Scientist: The target is the bifunctional riboflavin kinase/FMN adenylyltransferase from Rikenellaceae, possibly just one domain of it.

Target sequence: MRVFHGFDALPHFVRPAVTVGSYDGVHLGHRALIGRLIAEARANGGESIVLTFEPHPRITLGKAEGLRLLTTLDEKTALLEELGVDNVIVIPFDRAFSALSGEEFADDYLIGKVGAETLVAGYNHRFGHDRIDCDTLAASGRLRVVKVGPCRVDGEHVSSTVIRRLLDEGKTAEAELLLGYSLQTEK

Starting nanobody, numbered sequentially: QVQLVESGGGLVQAGGSLRLSCAASGFTVSSNAMWWYRQAPGKEREWVAAISARNGFTWYADSVKGRFTISRDNAKNTVYLQMNSLKPEDTAVYYCNVRLVSSRGPLEDYWGQGTQVTVSA

Predicted starting complex, target first:
């Protein structure tokens, strides 16, 4: 797996399929989405690319109250490598980047810098400061968009927010069930 | 030297089962994500199933979900594809694959020679 920081000096990617998100924890819901990403990339003989953020967007947007990160960047990239992701692009998420519209992000970065052909996203994912959805991007004809439905375990929606809450309540075994791996805990 | 050798193919009636094996050498199966592909006559090669490194998370193409199971035996450095409820549409040459990265180099795909699976109506 190759890791890039920012969009400068990117190589040419072969028919890339991309996904964008924080992917904090790389939990079972993330793994289902990333598995679809890899499948879409490999169907066209292309490469998979995960675009993620550093710092987490909630930090840059001043919405980090109560935020507990589940993984360091190094832990997240190690988990992504185990899944068979070909490339990671770490986006420096600053105020200038946060001001992009969803269409500017798609045109200038996903297509213009990365050369993305396919975008794989959760059905509720929003892009840019104007929070456009996958259907809006798909209707523009710029990218082939693949939507992935929600992941549920025993009828429960899997999300980083649910996992953080379980950990804050001391319910580590329940959190690990949603993560799909064991956490090393300190006293 | 990286090498992948598929085996276990054959002729089977619809509804039957086969288990394919992929014996690997030159790398550790448990340290790499592994894939099964298939190619039917006159068609493009298509992805079938995958297993992740270390923790063994699995993915399947929609056409085989619930019928096929990918697994591995780390002691034998071997990946398996258990194929149940086989259909004529599953007739293909089945290939095992690994994608490796040389240090800072390009991605390299390694393929076996394949094993024929034929499902009669």
């Amino acid at each position: 797996m190759r890791v890039f920081h920012g969009f400068d000096a990117l190589p040419h990617f072969v028919r890339p399929a991309v996904t964008v998100g924080s992917y904090d924890g790389v939990h079972l819901g993330h793994r289902a989405l990333i598995g679809r990403l890899i499948a879409e990339a490999r169907a066209n003989g292309g490469e998979s690319i995960v675009l993620t953020f550093e710092p987490h967007p909630r930090i840059t947007l001043g919405k980090a109250e109560g935020l507990r990160l589940l993984t360091t960047l190094d832990e997240k990239t190690a988990l992504l490598e185990e899944l068979g992701v070909d490339n990671v692009i770490v986006i420096p998420f600053d105020r200038a980047f946060s001001a992009l519209s969803g269409e500017e992000f798609a045109d200038d970065y996903l297509i213009g810098k990365v050369g993305a052909e396919t975008l794989v996203a959760g059905y509720n994912h929003r892009f840019g400061h104007d929070r456009i959805d996958c259907d809006t991007l798909a209707a523009s004809g710029r990218l082939r968009v693949v939507k992935v439905g929600p992941c549920r375990v025993d009828g429960e929606h899997v999300s980083s927010t649910v996992i953080r809450r379980l950990l804050d309540e001391g319910k580590t075994a329940e959190a690990e069930l949603l993560l799909g791996y064991s956490l090393q805990t300190e006293k | 030297q990286v090498q992948l050798v598929e085996s276990g193919g054959g002729l089977v009636q619809a509804g039957g089962s086969l288990r394919l094996s992929c014996a690997a050498s030159g790398f550790t199966v448990s340290s790499n994500a592994m894939w099964w592909y298939r190619q039917a006559p006159g068609k493009e090669r298509e992805w079938v199933a995958a297993i992740s490194a270390r923790n063994g998370f699995t993915w399947y193409a929609d056409s085989v979900k619930g019928r096929f199971t990918i697994s591995r035996d780390n002691a034998k450095n071997t990946v398996y594809l258990q194929m149940n409820s086989l259909k004529p549409e599953d007739t293909a040459v089945y290939y095992c694959n690994v994608r490796l990265v040389s240090s800072r180099g390009p991605l390299e795909d390694y393929w076996g020679q394949g094993t024929q699976v034929t499902v009669s109506a």

Colleague: Every structure and binding effect here is a computed prediction, not a measurement.

Scientist: In the first trial, does R54Q+L107V hurt binding?

Colleague: Yes, it is predicted to. The binder's Arg54, in CDR2, forms a salt bridge with target Glu82, and its Leu107, in CDR3, rests against target Glu47 and Asp86. Glutamine lacks the charge and valine the reach, so either could matter, but the variant has no reliable pose to inspect. The starting design remains the template.

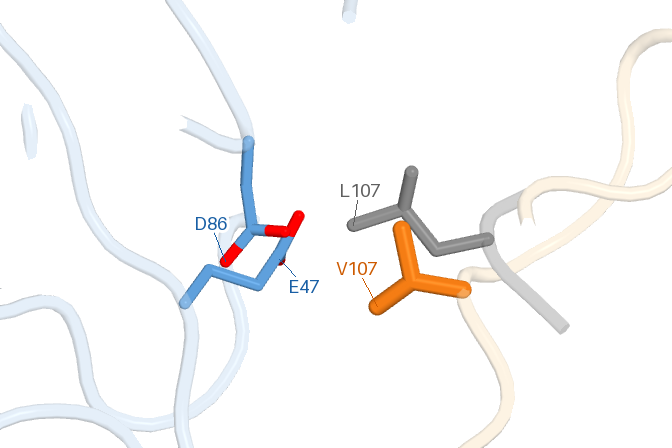
L107V beside target Glu47 and Asp86, with old side chains gray, new ones orange and target residues blue. Only one of the repeated predictions is pictured each time, with dashes for its possible hydrogen bonds; the description keeps to bonds found in a majority of the models.

Scientist: Would G105N+E108R bind less or more avidly than the template?

Colleague: About equally, by prediction. In CDR3, Gly105 only grazes target Arg2, and neither Asn105 nor either residue at 108 holds a contact, which may be why the charge reversal is tolerated. Binder Phe57 picks up target Leu28, but the template stays.

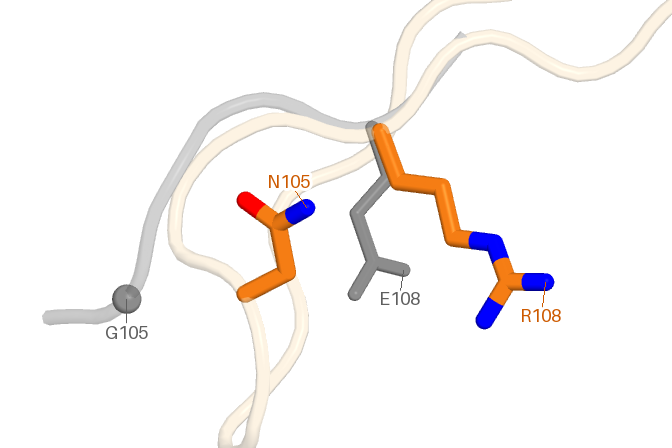
G105N+E108R, with the old binder overlaid on the new pose and no target residue close enough to draw.

Scientist: Is the binder improved by S52G+N55D?

Colleague: It appears not; predicted binding worsens, and no dependable pose emerges. In the template's CDR2, Ser52 lies against target Leu83, while Asn55 brushes target Arg31 and Glu82. Glycine may give up that packing, and aspartate may repel Glu82. Neither edit is kept.

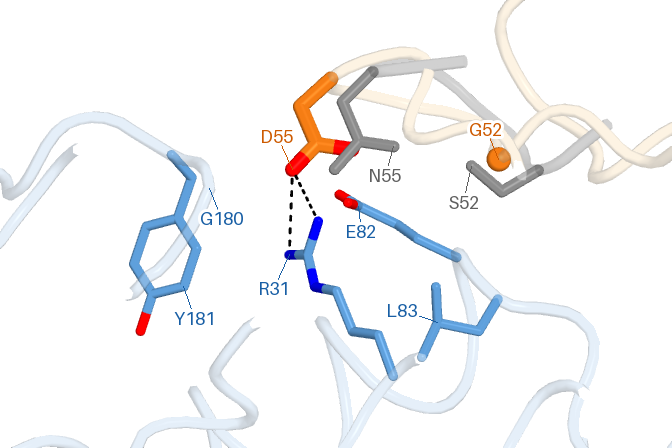
S52G+N55D near target Arg31, Glu82 and Leu83.

Scientist: Is the N55R+E108R variant a stronger binder than the template?

Colleague: Yes, it is modelled as stronger and becomes the template. Where Asn55 scarcely touched, the long, positive Arg55 packs against target Leu79 and makes a salt bridge and a backbone hydrogen bond with target Glu82. Binder Arg54 shifts its salt bridge to target Glu81, and binder Phe57 also meets Leu79. Arg108 again makes no lasting contact, so Arg55 is the likelier contributor, though it is not tested alone.

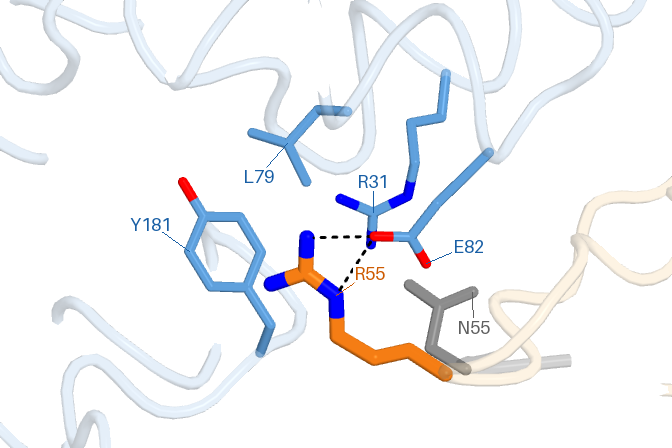
N55R among target Arg31, Leu79, Glu82 and Tyr181.

Scientist: Does W59S+R99S hurt binding?

Colleague: Yes, severely in the prediction, leaving no credible pose. Trp59 in CDR2 covers target Gly35 and Leu83. Arg99 in CDR3 forms a salt bridge with target Asp86 and a hydrogen bond to the backbone of target Gly46, despite lying near the target's positive Arg42. Serine is probably too small for either job, and the template stands.

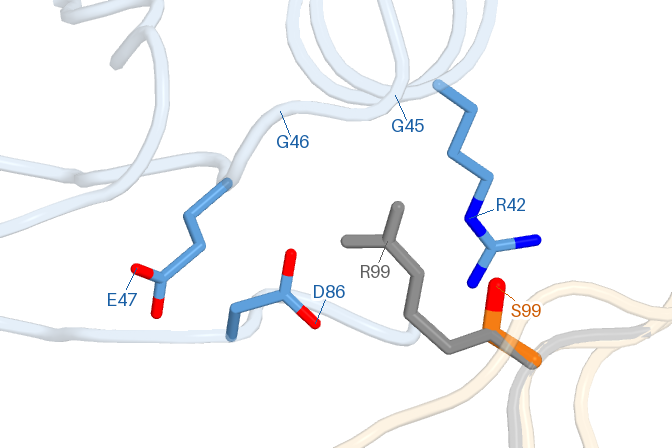
R99S, overlaid on the earlier design's pose, near target Arg42, Gly46 and Asp86.

Scientist: Would S52T+P106E bind less or more avidly?

Colleague: More avidly, the prediction says, so both edits carry forward. Thr52 keeps serine's contact with target Leu83 and adds a methyl group that may suit that hydrophobic neighbor. In CDR3, Pro106 had no stable contact, and Glu106 only skims target Arg2. Elsewhere, binder Tyr37 gains a hydrogen bond to target Arg42, and binder Val101 settles against target Met1 and Arg2. Binder Trp35 loses some packing and Arg54 its salt bridge, so the gain may reflect a broader adjustment.

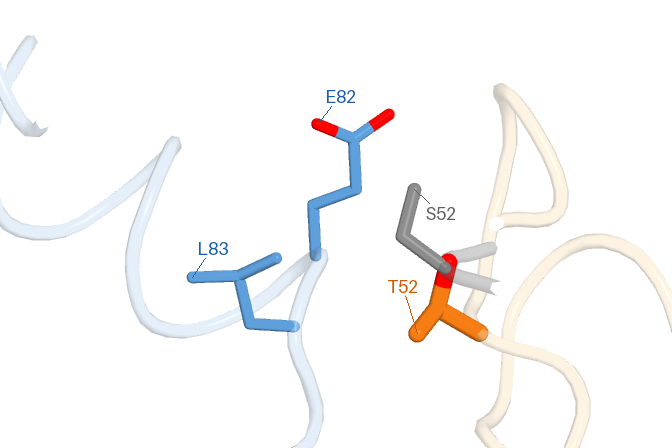
S52T beside target Glu82 and Leu83.

Scientist: Is the binder improved by E106D+L107E?

Colleague: It appears not; predicted binding falls sharply, with no settled pose. Shortening Glu106 affects only a marginal contact, but Leu107 now packs against target Arg2, Glu47 and Asp86. A glutamate there would plausibly be repelled by those acids. The template is unchanged.

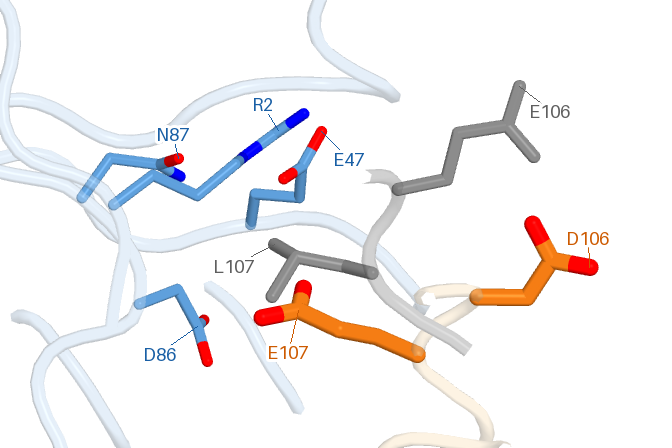
E106D+L107E near target Arg2, Glu47 and Asp86.

Scientist: Is the A33V+L107F variant stronger?

Colleague: No, it is computed to be far weaker and is dropped. In CDR1, Ala33 grazes target Gly84, and Val33 adds only glancing contacts with target Glu82 and Leu83. Phe107 keeps target Glu47 but trades Arg2 and Asp86 for Val14. Despite some gains at the binder's tryptophans, its Ala53 loses hold of target Glu82, and its Tyr37 loses the hydrogen bond to target Arg42. Extra bulk at either site may disturb the fit.

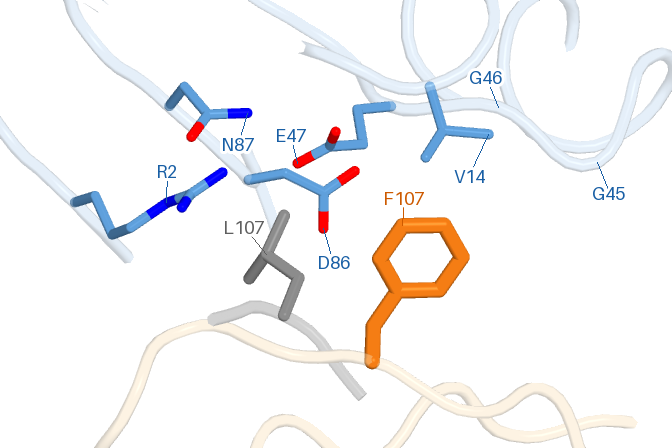
L107F near target Arg2, Val14, Glu47 and Asp86.

Scientist: Does G105S+L107Q hurt binding?

Colleague: Yes, a large loss is predicted, and the pose becomes uncertain. Gly105 now makes a backbone hydrogen bond with target Arg2, which serine could in principle keep. Gln107 is polar but uncharged, suggesting that leucine's hydrophobic shape matters beyond avoiding repulsion. We keep the template.

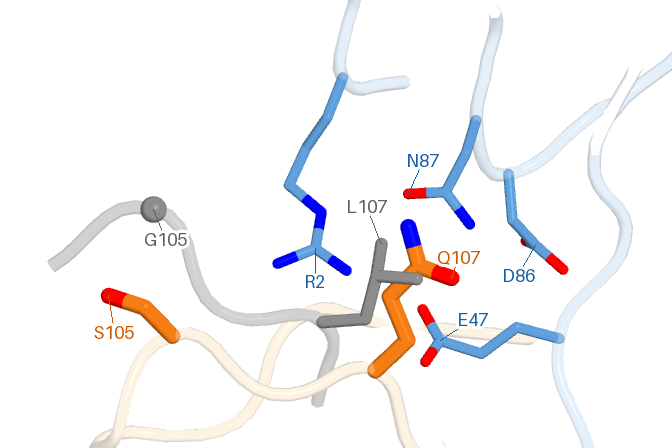
G105S+L107Q near target Arg2, Glu47 and Asp86.

Scientist: Would S31N+G105F bind less or more avidly?

Colleague: More avidly, as modelled, and this becomes the template. Phe105 retains the backbone hydrogen bond and adds packing against target Arg2 and Phe4, whose flat groups suit an aromatic ring. Binder position 31, in CDR1, has no consistent contact before or after. That points to Phe105, without isolating it.

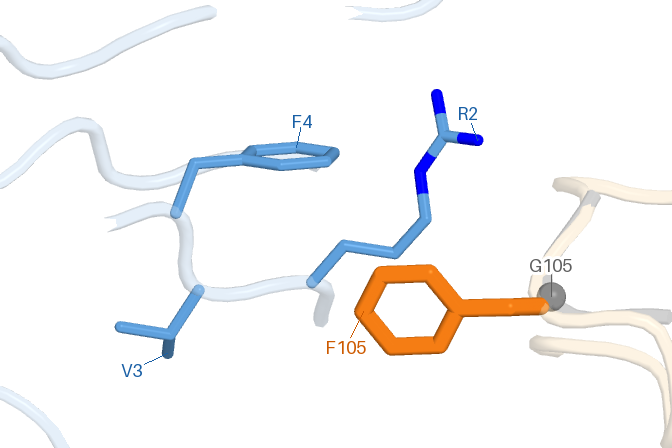
G105F beside target Arg2, Val3 and Phe4.

Scientist: Is the binder improved by R55T+D109N?

Colleague: It appears not; predicted binding is much worse, without a trustworthy pose. In the template, Arg55 grips target Glu82 and hydrogen-bonds to the backbone of target Gly180, even with the target's positive Arg31 nearby. Threonine lacks its length and charge. Asp109 in CDR3 only brushes target Arg42, though neutralizing it might also cost some attraction. Both edits are discarded.

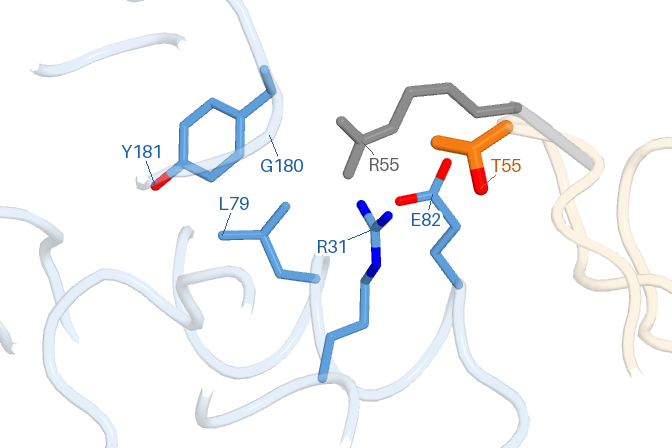
R55T, overlaid on the earlier design's pose, near target Arg31, Glu82 and Gly180.

Scientist: Is the L107G+D109N variant stronger?

Colleague: No, it is expected to be far weaker, so the template holds. Glycine removes the side chain that lies against target Arg2, Glu47 and Asp86, and may loosen CDR3. No convincing pose results, and since D109N also appears in the previous trial, it could share the blame.

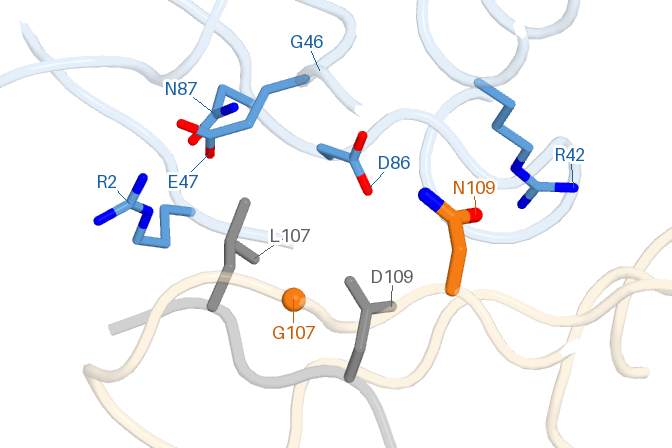
L107G+D109N near target Arg2, Arg42, Glu47 and Asp86.

Scientist: Does R54H+R55W hurt binding?

Colleague: Yes, heavily, according to the prediction. Arg54 packs against target Glu82 and hydrogen-bonds to the backbone of target Ala78, whereas His54 hardly reaches Glu82. Trp55 rests on target Tyr181 but loses arginine's salt bridge and hydrogen bonds. The pose shifts, and binder Trp35, Trp47 and Phe57 lose contacts, suggesting that the arginines help position the whole binder. They stay.

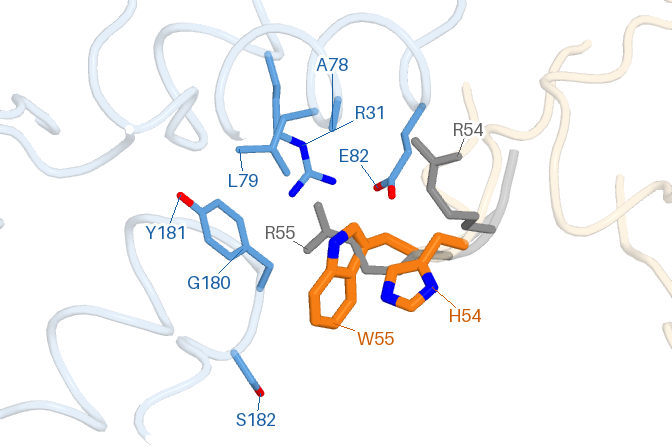
R54H+R55W near target Ala78, Glu82, Gly180 and Tyr181.

Scientist: Would R55S+D109Y bind less or more avidly?

Colleague: Far less avidly, by prediction, and with no clear pose. Serine, like threonine, cannot replace Arg55's salt bridge to target Glu82, while Tyr109 swaps an acid for a bulky ring near target Arg42. Either could contribute, and neither is kept.

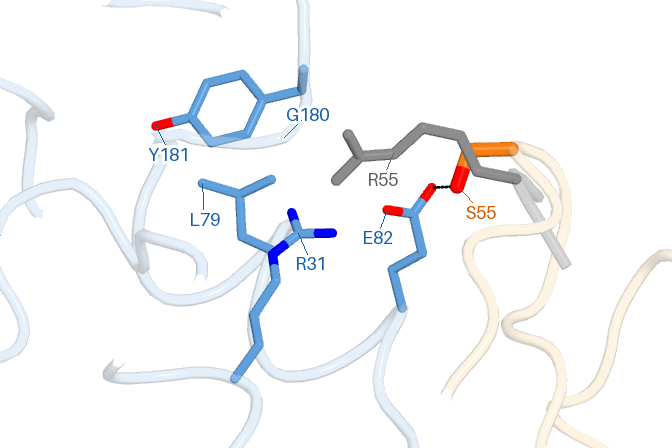
R55S near target Arg31, Glu82 and Gly180.

Scientist: Is the binder improved by A53K+V101N?

Colleague: It appears not; predicted binding drops steeply. In CDR2, Lys53 gains a salt bridge to target Glu81, but Ala53's backbone hydrogen bond with target Glu82 disappears, as does binder Arg54's hold on target Ala78 and Glu82. In CDR3, Asn101 only grazes target Met1, where valine packed against Met1 and Arg2. The new charge pair seemingly cannot repay those losses, so the template stays.

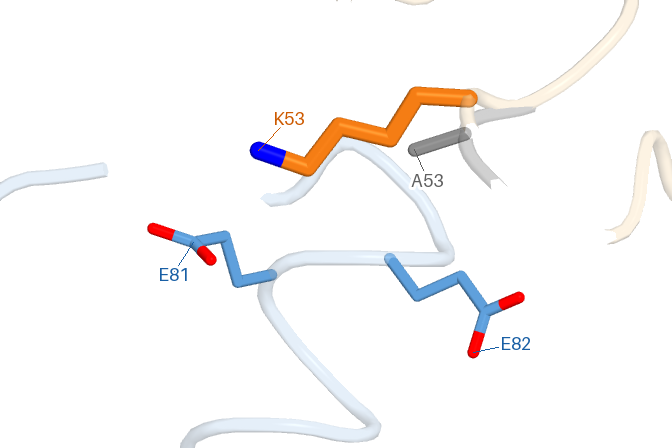
A53K beside target Glu81 and Glu82.

Scientist: Which design is best overall?

Colleague: The one carrying S31N+S52T+N55R+G105F+P106E+E108R. It has a confidently modelled interface and is predicted to bind far better than the start.

Final sequence: QVQLVESGGGLVQAGGSLRLSCAASGFTVSNNAMWWYRQAPGKEREWVAAITARRGFTWYADSVKGRFTISRDNAKNTVYLQMNSLKPEDTAVYYCNVRLVSSRFELRDYWGQGTQVTVSA

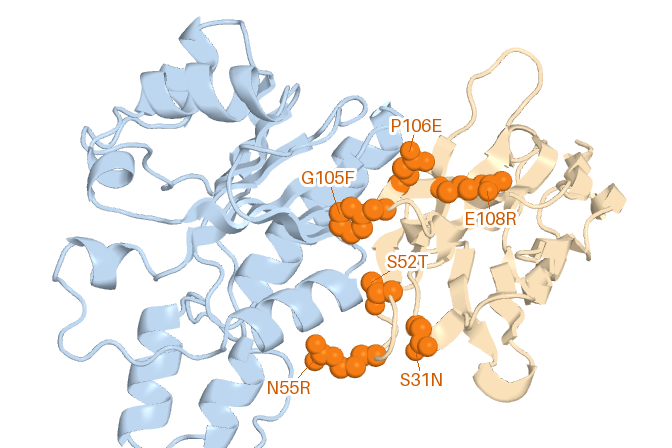
The final complex, with the target pale blue, the binder pale orange and side chains that differ from the start as orange spheres.

Scientist: What does this target want from a binder?

Colleague: At the target helix bearing Glu82 and Leu83, the predictions favor a CDR2 with compact Thr52 and Ala53, followed by long, positive hydrogen-bond donors at Arg54 and Arg55. The binder's aromatic Trp35, Trp47, Phe57 and Trp59 cover the helical surface from target Arg31 to Arg42, plus Leu83. Binder Tyr37 and Asn97 hydrogen-bond to Arg42, and binder Arg99 pairs with target Asp86.

Around the target's N-terminal strand, they favor hydrophobic CDR3 side chains: Val101 against target Met1 and Arg2, aromatic Phe105 against target Arg2 and Phe4, and Leu107 against target Arg2, Glu47 and Asp86.

They disfavor short or uncharged replacements for the interface arginines, shrinking Trp59, lysine at 53, asparagine at 101, and making Leu107 smaller, bulkier or polar. Because every edit comes paired with another, each of these preferences is an inference.